Student: Which surface of the DUF493 domain-containing protein from Cytophagales does this nanobody cover? I number each chain sequentially as shown.
Target sequence: MSDNFEAFKKKLDDQHDWPTDYLFKFIVPKSRETEVCDFLPKQKIKIKESKKGNYVSVSAMIEMNSSEEVMGIYEKAHKIEGLIAL
Starting binder: QVQLQESGGGLVQAGGSLRLSCAASGNNLDEGSFGWYRQAPGKERELVAGISAFGFTKYADSVKGRFTISRDNAKNTVYLQMNSLKPEDTAVYYCAVGKYLISFLLDRTSYWGQGTQVTVSS

Here is the predicted structure of the unmutated complex.
Amino acid sequence: MSDNFEAFKKKLDDQHDWPTDYLFKFIVPKSRETEVCDFLPKQKIKIKESKKGNYVSVSAMIEMNSSEEVMGIYEKAHKIEGLIAL
Amino acid sequence: QVQLQESGGGLVQAGGSLRLSCAASGNNLDEGSFGWYRQAPGKERELVAGISAFGFTKYADSVKGRFTISRDNAKNTVYLQMNSLKPEDTAVYYCAVGKYLISFLLDRTSYWGQGTQVTVSS
């Protein structure tokens, strides 16, 4: 766990009163959007395909109980090859 | 605006080590992802190692276990420790930073350094 990890967690705690809805926004290569369902509920996911078809925008508004939960989602998302977190 | 300055390149024998440094100046550097990229003659530029705003790392398969990326936010500096160097690691190495929390794609990189030459002799 790096200083960057702890600094971002502190920013989240400064900006939010937990629990609260948190907006996740990802861009993933086409065919990898279903991997997001491994850690975000399908019912809350909105998907928009790019006009070129190489990438898919994935967003979800999820109630989070802590900054630790938010960071846990980013840790899982990071493992998806080619993922961009906005 | 962001300025990046690479250092630490040079000539080294196969099996040797080098440590590249990338000194960054600018604002909001704690929100960006950094990467080391390389370009050998006749080849396209490729990602070697990346480190996200959170400290998550990613490595090209060809360098896993040999190279380590790290960042020191207090100094706004990103490092690439290169061990067990091979002739095929010979390239110009570039430091780059993007605007997203996690991004290691060439087309998403906002700022580039000038590059530092690494030459590995057999």

Tutor: It covers a mostly greasy surface. Two helical stretches of the target supply Phe5, Phe8, Met71 and Tyr74, with Asn4, Lys11, Glu75 and His78 among them. Beside these lies the chain's end, Glu81 to Leu86, and two strand residues, Ile27 and Tyr55, complete the site. So there is a broad nonpolar area with a few charges around it. Structures and outcomes here all come from computer prediction; nothing was measured at the bench.

Student: My supervisor asked me to check trial 1, F54P in CDR2 together with S110D in CDR3. Is that version predicted to be a better binder than the starting design?

Tutor: Yes, a far better one by prediction, so it becomes the working design. The binder's Phe54 lay on the target's Phe8, Met71 and Tyr74, and its backbone bonded to Ser2 and Phe5. Pro54 keeps only Phe8 and Met71, while Ile102 gains Tyr74 and Leu105 gains Gly82. Residue 110 has no steady contact before or after. The contacts don't clearly explain so large a gain, and the two mutations can't be separated.

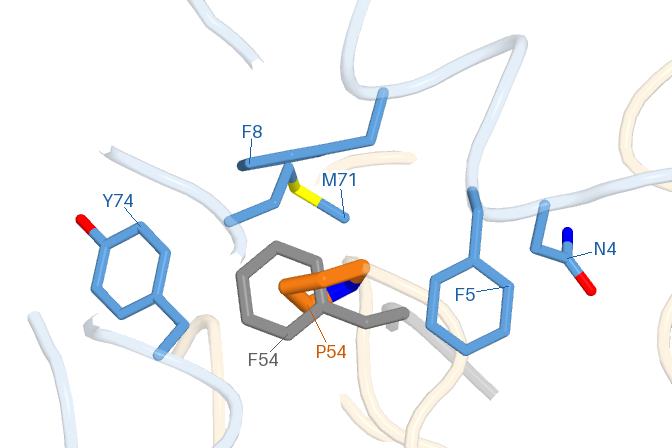
F54P, with the old side chain in gray, the new one in orange and target residues including Phe5, Phe8, Met71 and Tyr74 in blue. In every panel, a dashed line is a polar contact in that particular model; the discussion ignores those that don't recur across predictions.

Student: Trial 2 is G55L, next door in CDR2. Would it be a stronger or a weaker candidate for binding the target?

Tutor: Much weaker, the model predicts, so the working design stays. Gly55 only grazes the target's Asn4 and Phe5. With Leu55, the model finds no placement it trusts. Perhaps there is little room here for a large side chain.

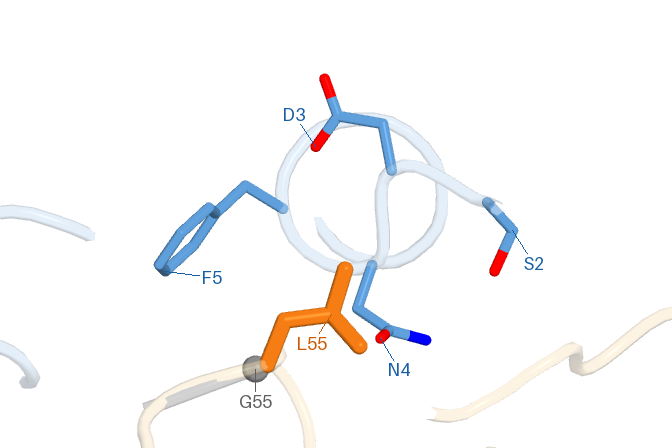
G55L, laid onto the earlier design's pose, near target residues Asn4 and Phe5.

Student: Trial 3 is P54G in CDR2. Could it cost the binder some of its predicted grip?

Tutor: Yes, the predicted grip loosens greatly, and the mutation is dropped. Pro54 rests on the target's Phe8 and Met71. Glycine has no side chain to offer those nonpolar residues, which may be why the model loses confidence in the binder's position.

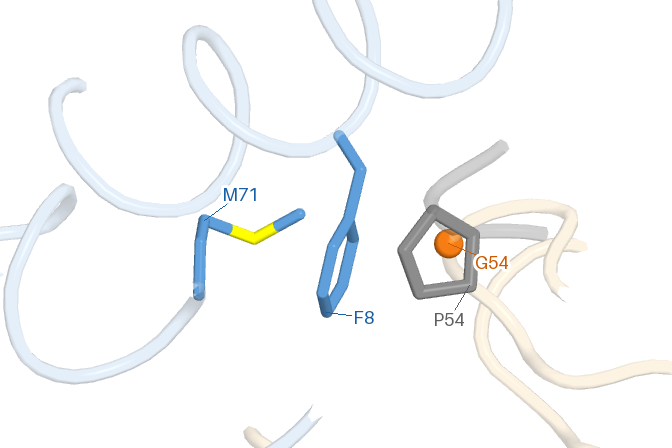
P54G beside target residues Phe8 and Met71.

Student: Trial 4 is F56N, also in CDR2. Is it expected to be affinity-enhancing or affinity-reducing?

Tutor: Strongly reducing, by prediction, so it is not kept. Phe56 lies against the target's Phe5, Tyr74, Glu75 and His78. Asparagine is smaller and polar, a likely poor substitute for an aromatic ring there, and no reliable pose comes back.

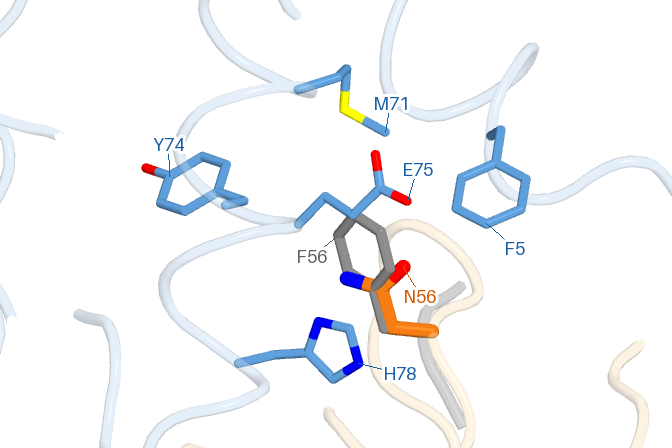
F56N, laid onto the earlier design's pose, near target residues Phe5, Tyr74, Glu75 and His78.

Student: Before I put trial 5 on the order sheet, D30Y in CDR1 with P54D in CDR2, tell me: is it predicted to hurt binding?

Tutor: Yes, predicted binding suffers badly, and the working design stands. Asp30 forms a salt bridge with the target's Lys11, which tyrosine cannot replace. Pro54 touches Phe8 and Met71, where aspartate would set a charge against nonpolar side chains. Either change could be to blame for the uncertain pose; the trial doesn't say which.

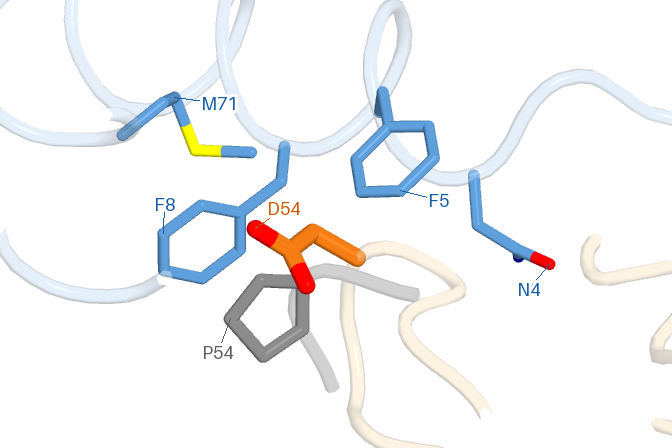
P54D, laid onto the earlier design's pose, near target residues Phe5, Phe8 and Met71.

Student: Trial 6 pairs P54S in CDR2 with R108G in CDR3. Is this predicted to be a better binder than the working design?

Tutor: No, a far poorer one by prediction, so both are discarded. Pro54 gives up its place on Phe8 and Met71, and Arg108 its place on the target's Ile84. Both replacements are smaller, so lost contact area is a plausible reason, but the share of each is unknown. Again the model cannot place the binder with confidence.

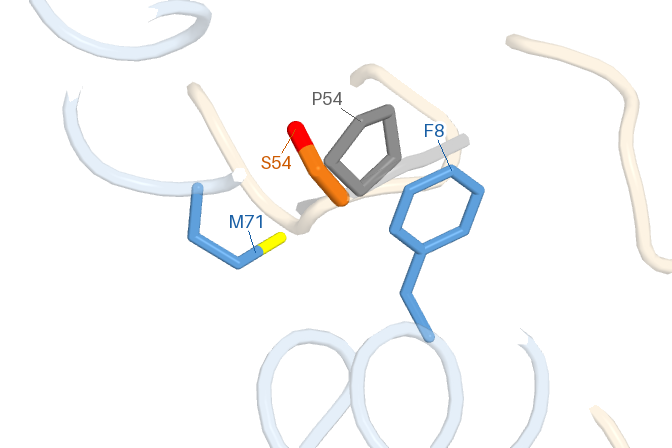
P54S, laid onto the earlier design's pose, near target residues Phe8 and Met71.

Student: Trial 7 is Y100T in CDR3. Would it be a stronger or a weaker candidate?

Tutor: Much weaker, according to the prediction, and the working design is unchanged. Tyr100 lies on the target's Ile84 and Leu86. Thr100 has no lasting contact, and the whole binder is modelled in a different pose. Threonine probably offers too little surface to replace the aromatic ring.

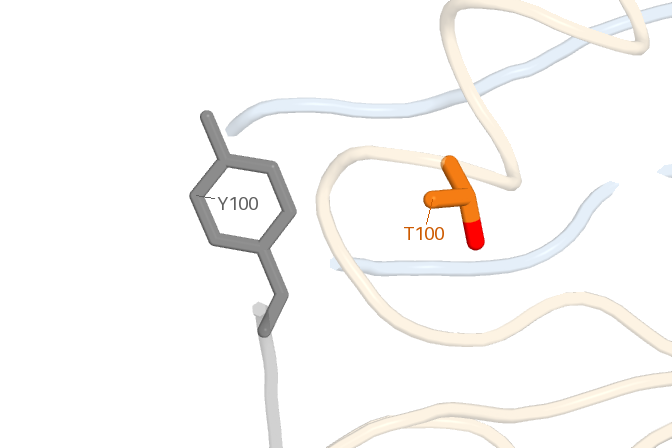
Y100T, with the old binder laid onto the new pose and no target residue close enough to draw.

Student: Trial 8 is G98S, at the start of CDR3. Could it cost the binder some of its predicted grip?

Tutor: No, the predicted grip tightens, and Ser98 joins the working design. Neither glycine nor serine has a steady contact with the target, so the contacts leave the gain unexplained.

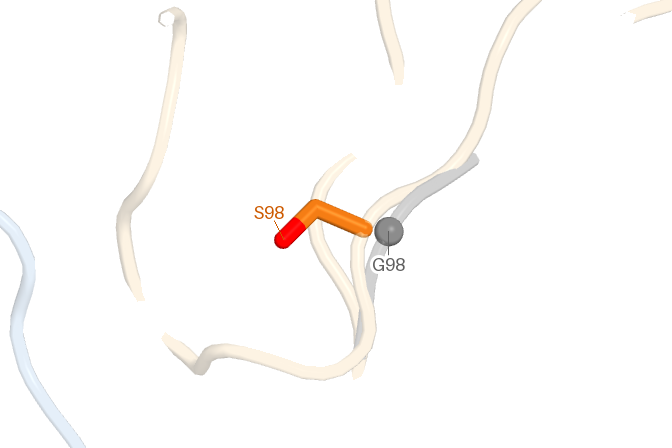
G98S, with no target residue close enough to draw.

Student: Trial 9 is I102V in CDR3. Is it expected to be affinity-enhancing or affinity-reducing?

Tutor: Reducing, by prediction, so isoleucine stays. Ile102 touches the target's Tyr74, His78 and Ala85, and pairs with Ala85 backbone to backbone. Val102 keeps that pairing, His78 and Ala85, but swaps Tyr74 for Leu83. Elsewhere Ser103 loses Ile84, while Asn73 gains a hydrogen bond to Asn4. Valine's smaller side chain may simply fill this spot less well.

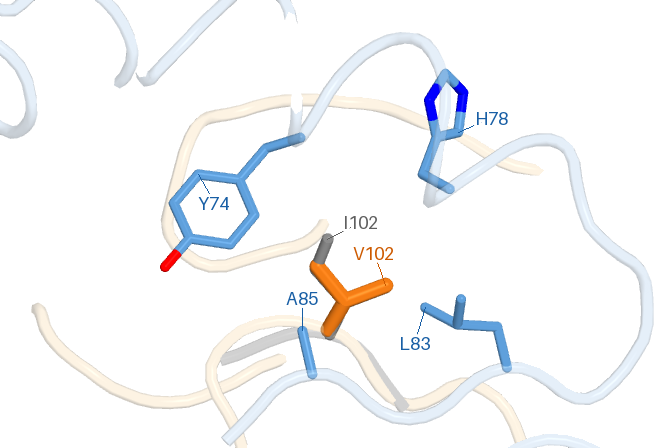
I102V beside target residues Tyr74, His78, Leu83 and Ala85.

Student: Before I put trial 10 on the order sheet, L101V with R108T, both in CDR3, tell me: is it predicted to hurt binding?

Tutor: Yes, predicted binding suffers, and neither mutation is kept. Leu101 sits on the target's Phe8, Ala85 and Leu86; Val101 holds Phe8 and Ala85, along with the backbone pairing to Ala85, but exchanges Leu86 for Tyr74. Residue 108 still touches Ile84 as threonine. Leu105 loses Gly82, and Ala53 gains Phe8. Reduced side-chain size may matter, but the pair can't be untangled.

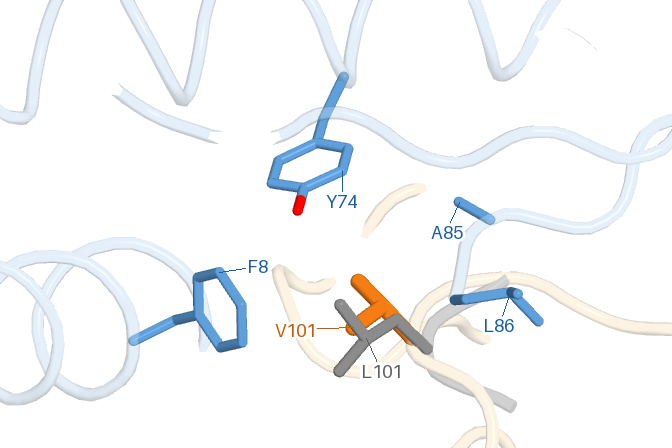
L101V beside target residues Phe8, Tyr74, Ala85 and Leu86.

Student: Trial 11 is S103Y in CDR3. Is that version predicted to be a better binder than the working design?

Tutor: No, a poorer one by prediction, so serine remains. Residue 103 touches the target's Ile84 either way. Around it, Pro54 gains Tyr74, but Ile102 loses Tyr74 and Arg108 loses Ile84. The bulkier tyrosine may be disturbing its neighbors.

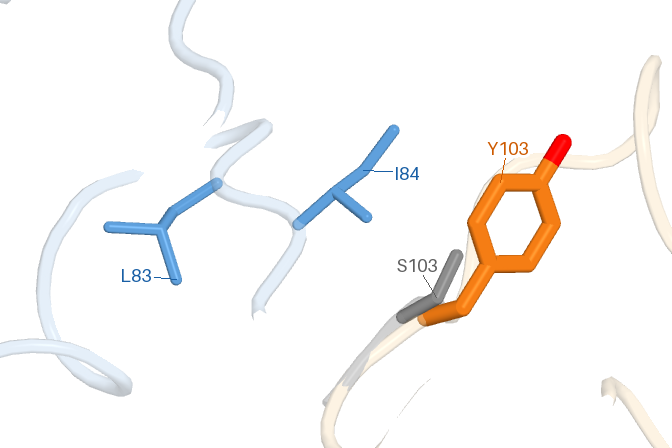
S103Y beside target residues Leu83 and Ile84.

Student: Trial 12 joins D30V in CDR1 with P54L in CDR2. Stronger or weaker as a candidate?

Tutor: Weaker, it is predicted, and the working design stays. Val30 loses the salt bridge to the target's Lys11, as an uncharged side chain must. Leu54 keeps everything Pro54 has, namely Phe8, Met71 and the backbone pairing with Phe5, and adds Tyr74. Yet Glu31 no longer lies along Lys11, Ile102 loses Tyr74 and Ser103 loses Ile84. The lost charge pair is a reasonable suspect, though not an isolated one.

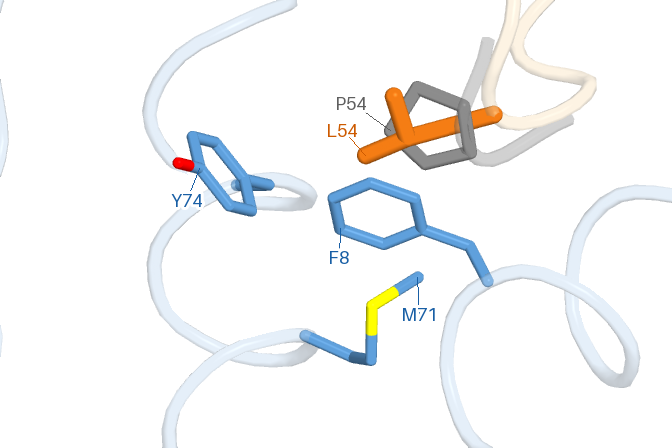
P54L beside target residues Phe8, Met71 and Tyr74.

Student: Trial 13 is T57I in CDR2. Could it cost the binder some of its predicted grip?

Tutor: No, the predicted grip stays about as before, and the working design keeps its threonine. Thr57 has only a marginal touch on the target's His78, and Ile57 has no steady contact. With so little at stake, a neutral result is unsurprising.

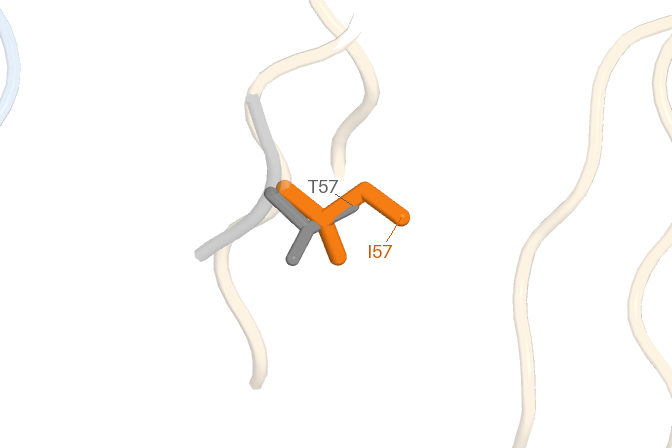
T57I, with no target residue close enough to draw.

Student: Trial 14 is F56L in CDR2. Is it expected to be affinity-enhancing or affinity-reducing?

Tutor: Neither; it is predicted to be about equal, so phenylalanine is retained. Leu56 gives up the target's Phe5 but still covers Tyr74, Glu75 and His78. Ala53 gains Phe8, and Glu31 loses its packing on Lys11. Leucine is also large and nonpolar, which probably lets it stand in.

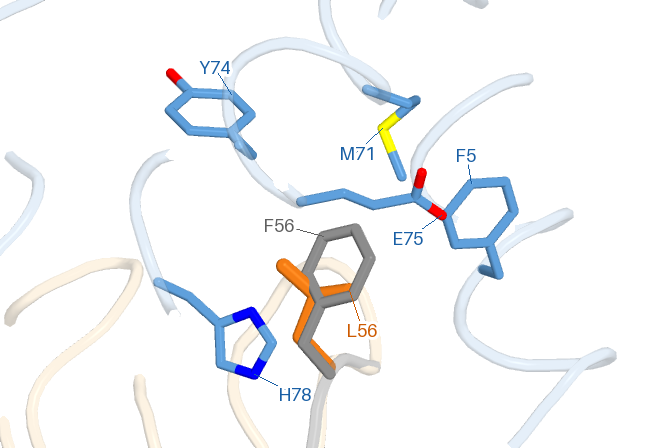
F56L beside target residues Phe5, Tyr74, Glu75 and His78.

Student: Before I put trial 15, F56A, on the order sheet, tell me: is it predicted to hurt binding?

Tutor: Yes, predicted binding suffers severely, and the mutation is rejected. Alanine is nonpolar but small, so it likely can't cover what Phe56 covers on Phe5, Tyr74, Glu75 and His78. The model no longer commits to a pose.

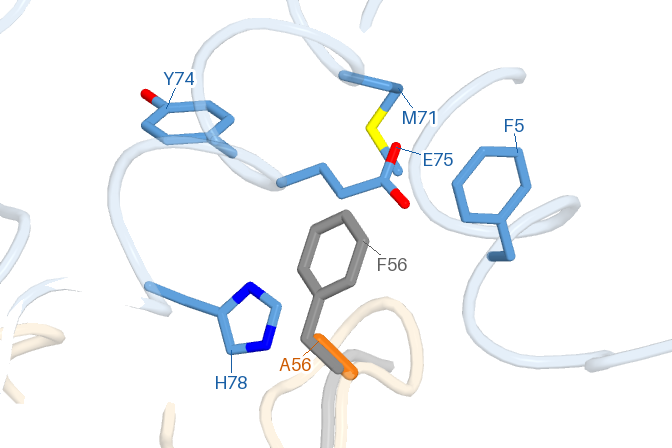
F56A, laid onto the earlier design's pose, near target residues Phe5, Tyr74, Glu75 and His78.

Student: Trial 16 is T109V, late in CDR3. Is it predicted to be a better binder than the working design?

Tutor: Yes, a better one by prediction, and Val109 is carried forward. Residue 109 has no steady contact with the target before or after, so the contacts give no reason.

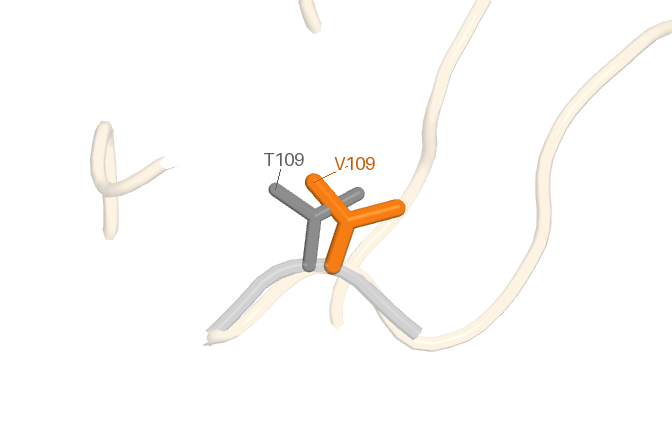
T109V, with no target residue close enough to draw.

Student: That was the last trial. Which design comes out best overall?

Tutor: The one from trial 16, carrying F54P, G98S, T109V and S110D. It is predicted to be far better than the start.
Final binder: QVQLQESGGGLVQAGGSLRLSCAASGNNLDEGSFGWYRQAPGKERELVAGISAPGFTKYADSVKGRFTISRDNAKNTVYLQMNSLKPEDTAVYYCAVSKYLISFLLDRVDYWGQGTQVTVSS

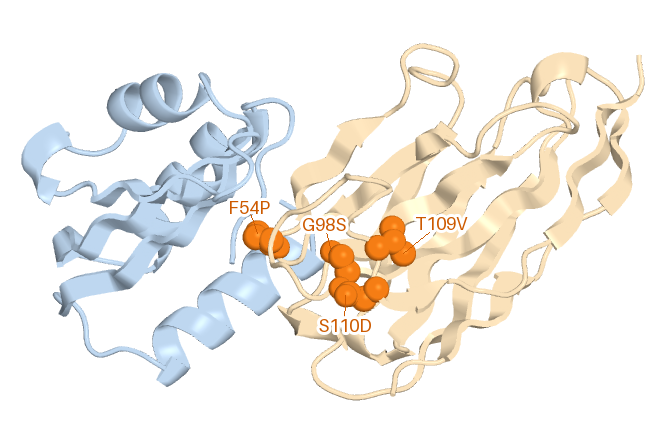
The whole final complex, with the target in pale blue, the binder in pale orange and the side chains that differ from the start as orange spheres.

Student: So what does this target want from a binder?

Tutor: The predictions favor a large, nonpolar side chain at 56, against Tyr74, Glu75 and His78: phenylalanine and leucine rank alike, while asparagine and alanine fail. At 54, facing Phe8 and Met71, proline is the best found. Glycine fails on its own; serine, aspartate and leucine also lose, but each alongside another mutation. Keep 55 as glycine rather than leucine.

In CDR3, keep tyrosine at 100 for Ile84 and Leu86, and isoleucine rather than valine at 102 for Tyr74, His78 and Ala85. Leucine at 101 and arginine at 108 look worth keeping, though they were only changed together or with another mutation. At 103, small serine is favored over tyrosine.

Around the edge, charges should oppose the target's: Asp30 and Glu31 face Lys11, and Lys58 faces Glu81. Both trials that removed Asp30 did worse, but each also changed 54, and Glu31 and Lys58 were never varied. Finally, the gains at 98 and 109 came without target contacts, so treat them as observations about this design, not rules about the surface.